Scientist: The target is an ester cyclase from Chitinophagaceae, possibly a single domain of it. What is the site like?

Colleague: It spans helices, strands and loops, mixing hydrophobic and polar side chains. The binding changes and structures we discuss are computed predictions, not observations.

Scientist: Here is the target: MDTILEKNKAIVKRFNYEVIQGKNAQAFDEIVHAQFVNHSVPAGAGNAGKDGVLQFLQLMWQVFPDLNVTINMQIAEDDLVMTYKTFQGTHKGTYMGIEPTNKSVSFSTIDIIRLNDDQAIEHWSIRDNSALWQQLTQNK

And the starting nanobody, numbered sequentially along the chain: QVQLVESGGGLVQPGGRLRLSCAASGFGFNVELMQWYRQSPGTERELVAAIIIIDGSTDYGDSVKGRFTISRDNAKTTVYLEMNSLKPEDTATYYCSAQFDFYPYWGRGTQVTVSS

Predicted structure:
Amino acid sequence: MDTILEKNKAIVKRFNYEVIQGKNAQAFDEIVHAQFVNHSVPAGAGNAGKDGVLQFLQLMWQVFPDLNVTINMQIAEDDLVMTYKTFQGTHKGTYMGIEPTNKSVSFSTIDIIRLNDDQAIEHWSIRDNSALWQQLTQNK
Amino acid sequence: QVQLVESGGGLVQPGGRLRLSCAASGFGFNVELMQWYRQSPGTERELVAAIIIIDGSTDYGDSVKGRFTISRDNAKTTVYLEMNSLKPEDTATYYCSAQFDFYPYWGRGTQVTVSS
């Protein structure tokens, strides 16, 4: 068993459960590297750094105050962890121009995190935004 | 670098027509949803229309449904807004938006003025 790979998975699990779901600001500061880069943010489109991750989370918490994370699968190799996860929540805030619908929604992401010194330093993601959009706009 | 450039705005009489264009360049993967928004002075930006780029699915704000049509070109680099039966309340700056990981990216806007 490669203990570094299991440690890296555990760090990413902690981010999902304590930070994303649990809104733990101290855990966020401990896990996210000061030099963090989100490669899924296009150049010039927004804040790709550590502050941008916090801004994204704060938006998600406003939109889905009851945000829940289910980790479906994790794979780790070298300094990378891939996580396939499902978000669930109730639509309570304006999102992409859609005013609160109070609908229960579910959407999935695949996220790849590179770790350095036990901190997340790089991120790539694929998100099923179409499924979320359809759930929020269905039966209008 | 990423660019969204709107064009086609102008002054038109009530009942008139306009076609807005949004030319997108420099976008990588994760651009899945493109939208038109509008904003009048002193108001928040309002969603007008949305299109899912890969499959062409569309959605519209209630105030424009049946009058406006969003579409994309074959190369999927330009998104259009066909505006018919224009009303004075459609007067606004119209913005094209692309969504990246919940961060909206905005063009500079194009003015549409509907007045008799």

The first mutant combines G26S in CDR1 with F100V in CDR3. Does it gain or lose predicted affinity?

Colleague: It gains, becoming the current lead. S26 grazes target P42 and A43, while the smaller V100 still rests against P42. Binder D101 adds a hydrogen bond to target S125. Neither change can be credited alone.

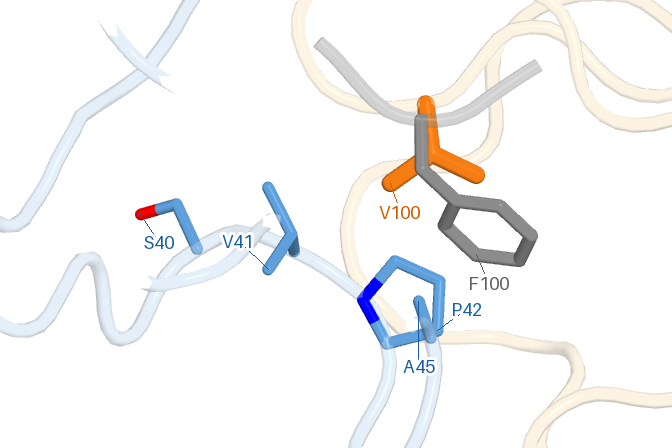
F100V beside target S40, V41, P42 and A45, with the old side chain gray, the new orange and target residues blue. Only one of the repeated predictions is pictured each time, with dashes for its possible hydrogen bonds; some don't hold up in repeat predictions, and the text doesn't count them.

Scientist: True or false: S57G in CDR2 strengthens predicted binding.

Colleague: False; it weakens. Neither residue contacts the target steadily, so the cause is unclear. Glycine may loosen the loop.

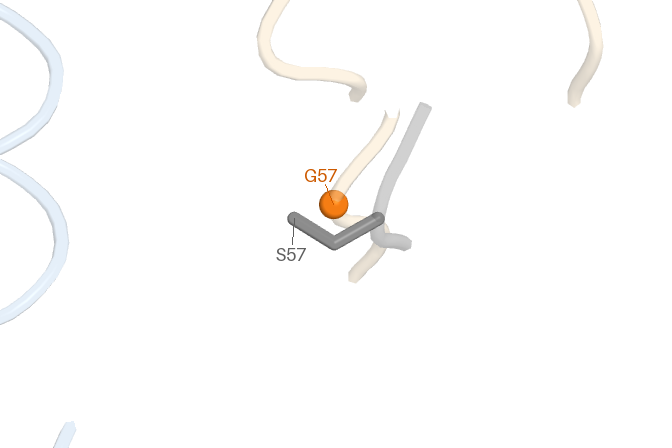
S57G, with no target residue close enough to draw.

Scientist: How would you classify binding with N30F in CDR1 plus Q99E in CDR3?

Colleague: Sharply decreased, by prediction. N30 skims target S40 and I126, and Q99 lies against target M96. The mutant has no reliable docked structure, so I cannot separate the added bulk from the added charge.

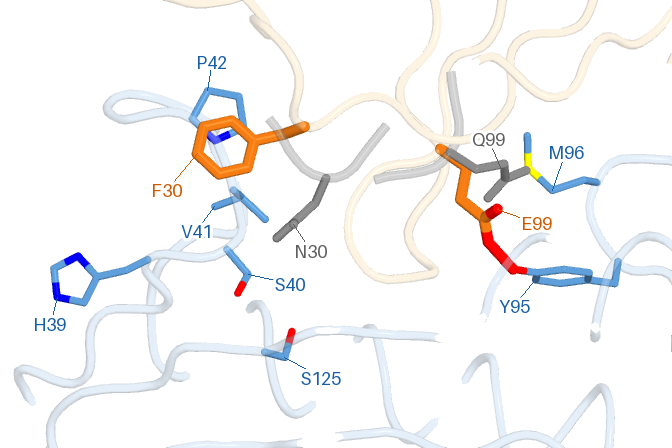
N30F and Q99E near target S40, P42, Y95 and M96.

Scientist: Does I52L in CDR2 gain or lose affinity?

Colleague: Neither; predicted affinity is about the same, so the lead stays. Both isomers sit against target S130 and W133, apparently offering similar hydrophobic surface.

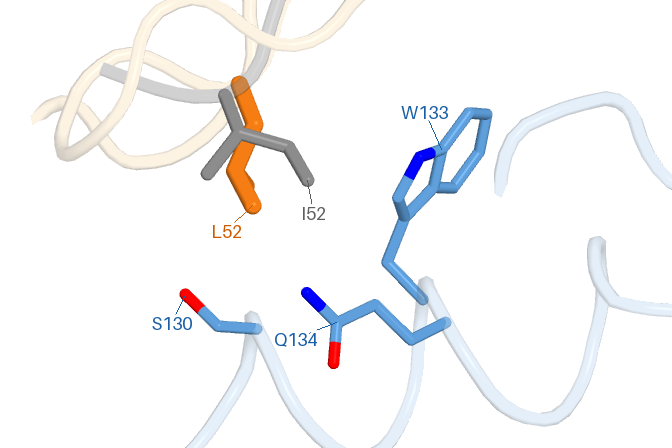
I52L beside target S130, W133 and Q134.

Scientist: Is it true that F29W in CDR1 with Y105R in CDR3 strengthens binding?

Colleague: No, predicted binding is far weaker. In the lead, F29 has no stable contact, while Y105 touches target P42 and A45 and hydrogen-bonds to N47. Losing that ring may matter, but the mutant's placement is too uncertain to tell.

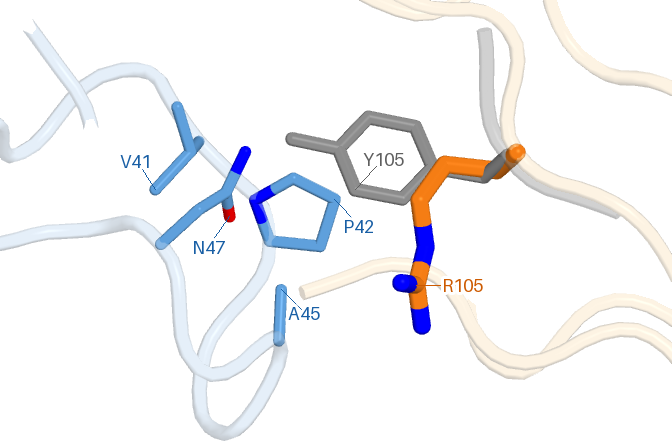
Y105R, overlaid on the lead's pose, near target V41, P42, A45 and N47.

Scientist: Is binding increased, decreased or unchanged by Y103L in CDR3?

Colleague: Predicted to decrease. Tyrosine covers target Q55, F56 and L59, whereas leucine reaches only L59. Hydrophobicity alone seems insufficient without the ring's reach.

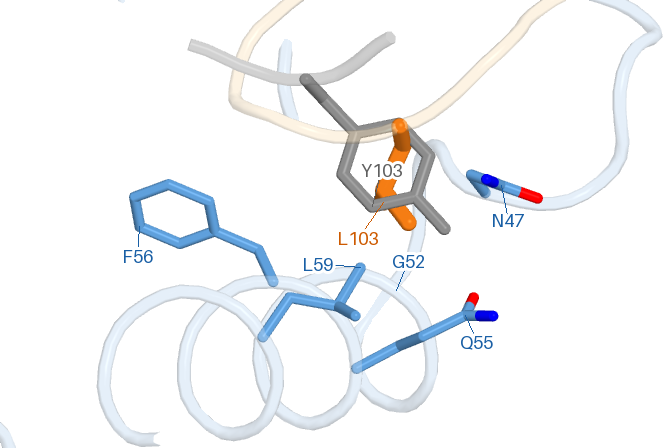
Y103L beside target Q55, F56 and L59.

Scientist: What happens to affinity when I52L is paired with D101Q in CDR3?

Colleague: It gains in the model, and both changes enter the lead. D101 has a salt bridge with target R127 and hydrogen bonds to N38 and S125; Q101 only brushes that area. The binder shifts, and L52 also reaches target Q134. Since I52L alone is neutral, D101Q probably drives the gain, perhaps by avoiding the cost of burying a charge.

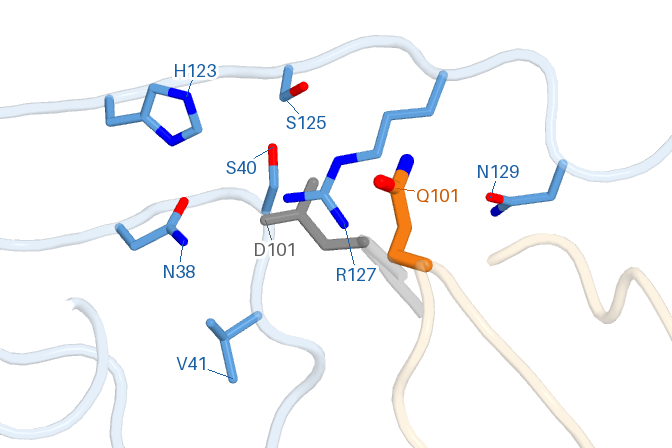
D101Q near target N38, S40, S125 and R127.

Scientist: True or false: L33S in CDR1 strengthens binding.

Colleague: True; predicted binding improves greatly, making this the current lead. Leucine touches target M96 and W133, serine only M96. The binder shifts again, bringing its V2 and F27 against target P42. A smaller side chain may let the whole surface seat better.

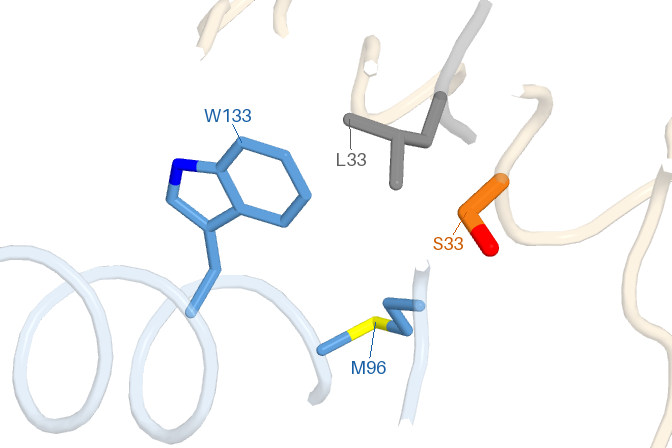
L33S beside target M96 and W133.

Scientist: How would you classify Q99E alone?

Colleague: Essentially unchanged in the prediction, so the lead keeps glutamine. Glutamate loses packing against target Y95 but retains the hydrogen bond to M96's backbone. The charge seems tolerated here.

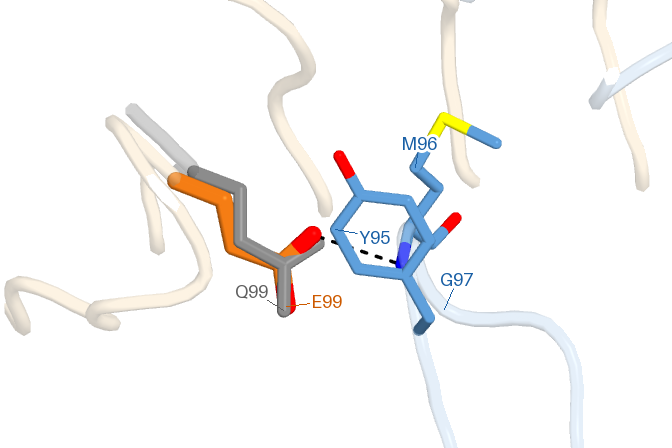
Q99E near target Y95, M96 and G97.

Scientist: Does Y103A gain or lose affinity?

Colleague: It loses predicted affinity. Y103 now nestles among target V41, N47, Q55, F56 and L59, hydrogen-bonding to G52's backbone. Alanine only skims N47 and L59. Like leucine, it probably leaves this space underfilled.

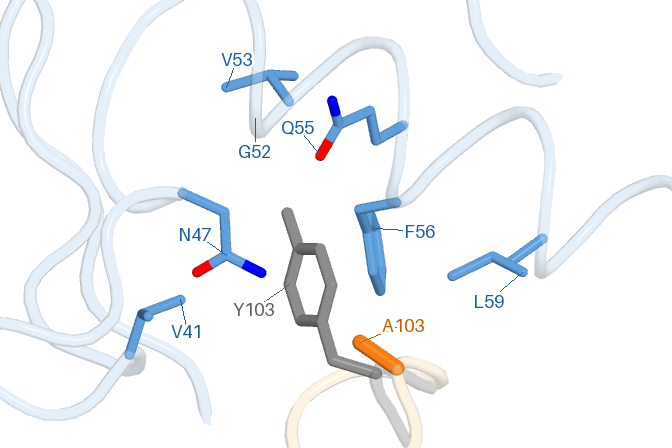
Y103A amid target V41, N47, G52, Q55, F56 and L59.

Scientist: True or false: Q35E in CDR1 with L52V strengthens binding.

Colleague: False; predicted binding falls steeply. E35 loses glutamine's hydrogen bond to the backbone of target M96, and its contact with G97. The shorter V52 keeps target W133 but loses N129 and S130. Either loss could be responsible.

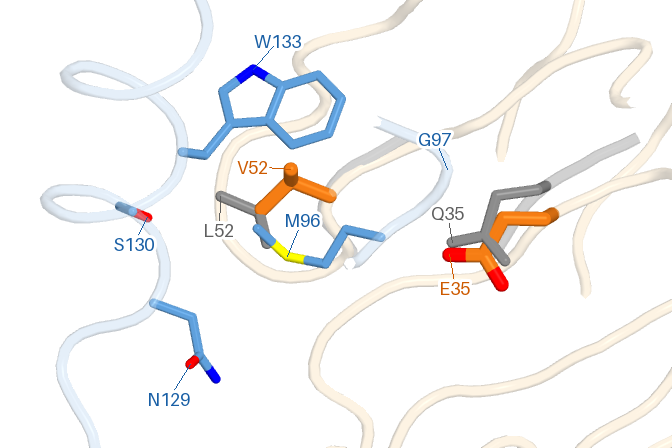
Q35E and L52V near target M96, G97, N129, S130 and W133.

Scientist: How would you classify L52P together with F102P in CDR3?

Colleague: A large predicted decrease, with no dependable binding arrangement. The lead's F102 fills a hydrophobic patch including target F56, L59, M60, V63, F64 and Y95, while L52 rests on W133. Prolines could both remove that packing and distort the loops.

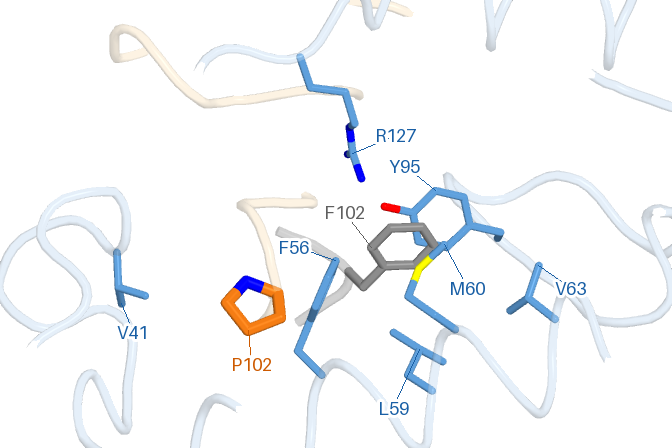
F102P near target F56, L59, M60, V63 and Y95.

Scientist: Does F29L with L52Y gain or lose affinity?

Colleague: It loses heavily in the model. F29 now lies against target V41 and P42, contacts that leucine drops. Y52 keeps target W133 but trades N129 and S130 for M96, and binder Q35 loses its hydrogen bond to M96. Tyrosine may crowd this area, though F29L could contribute too.

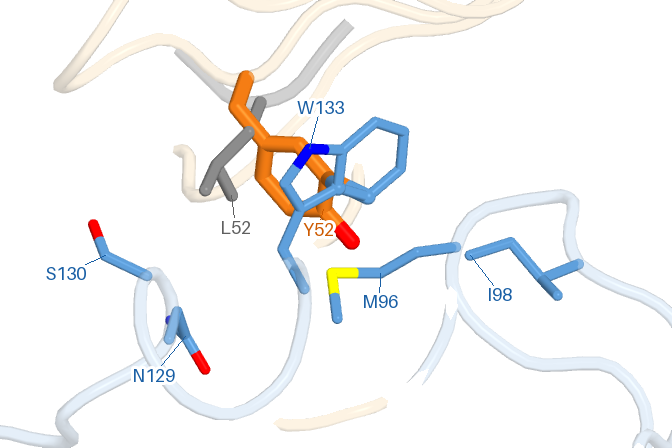
L52Y beside target M96, N129, S130 and W133.

Scientist: True or false: L52F, S57T and Y105H together strengthen binding.

Colleague: False; predicted binding is much weaker. F52 adds target M96 to leucine's contacts, and T57 adds a hydrogen bond to W133. H105 exchanges target P42 and N47 for A45, while binder V2 and F27 leave P42. Local gains may come at the expense of overall fit, but no single change is isolated.

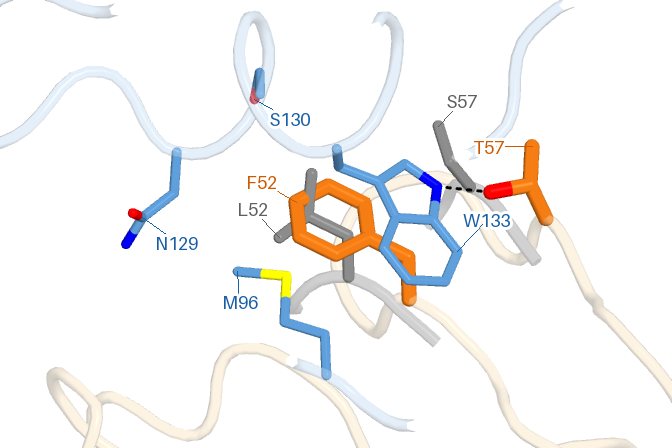
L52F and S57T near target M96, N129, S130 and W133.

Scientist: How would you classify N30Y with Q99E and P104K in CDR3?

Colleague: Predicted binding increases, and all three are kept. Where N30 has no steady contact, Y30 lies along target S40, V41 and P42, as binder F27 and F29 withdraw. E99 keeps the hydrogen bond to M96, and K104 loses proline's faint touch on target L59. Y30 is a plausible contributor, but it is not isolated, and N30F with Q99E fares badly on an earlier lead.

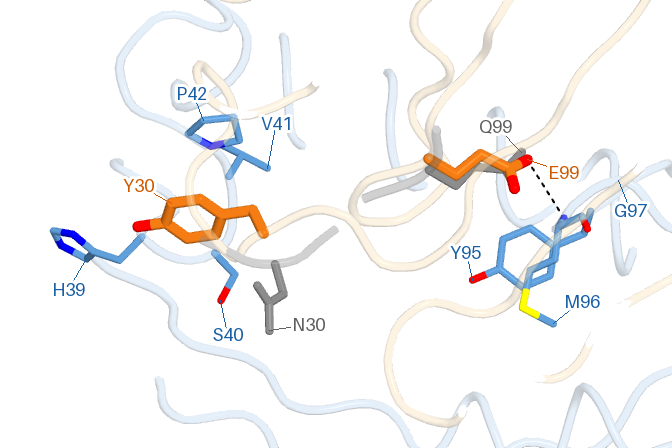
N30Y and Q99E near target S40, V41, P42, Y95 and M96.

Scientist: Which design is best overall?

Colleague: That last mutant, predicted to bind far better than the start, with a confidently modelled interface. It carries G26S, N30Y, L33S, I52L, Q99E, F100V, D101Q and P104K.

Its sequence is: QVQLVESGGGLVQPGGRLRLSCAASSFGFYVESMQWYRQSPGTERELVAAILIIDGSTDYGDSVKGRFTISRDNAKTTVYLEMNSLKPEDTATYYCSAEVQFYKYWGRGTQVTVSS

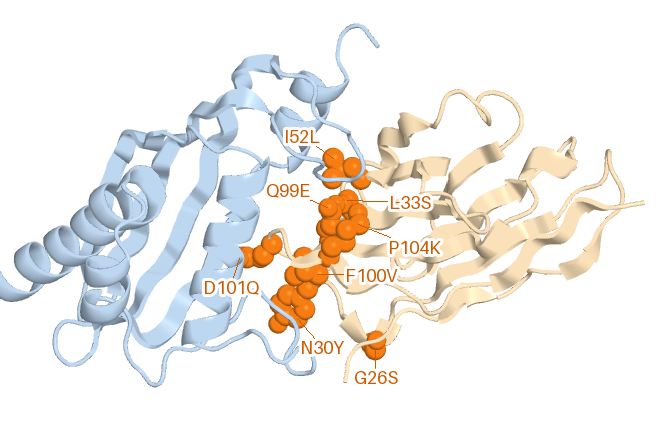
The final complex, with the target pale blue, the binder pale orange and side chains that differ from the start as orange spheres.

Scientist: What does this target want from a binder?

Colleague: The predictions favor aromatic CDR3 residues against the helix bearing target F56 and L59: tyrosine at binder 103, where smaller replacements lose ground, and probably phenylalanine at 102. They favor small serine at 33 beside target M96, and apparently neutral glutamine over aspartate at 101. Leucine or isoleucine at 52 suits target W133, and glutamine or glutamate at 99 can hydrogen-bond to M96's backbone. Binder V2, Y30 and Y105 cover the target loop from S40 to N47.

They argue against glycine at 57. More tentatively, since those changes come in combinations, avoid valine or aromatics at 52, prolines at 52 and 102, and replacing F29, Q35 or Y105.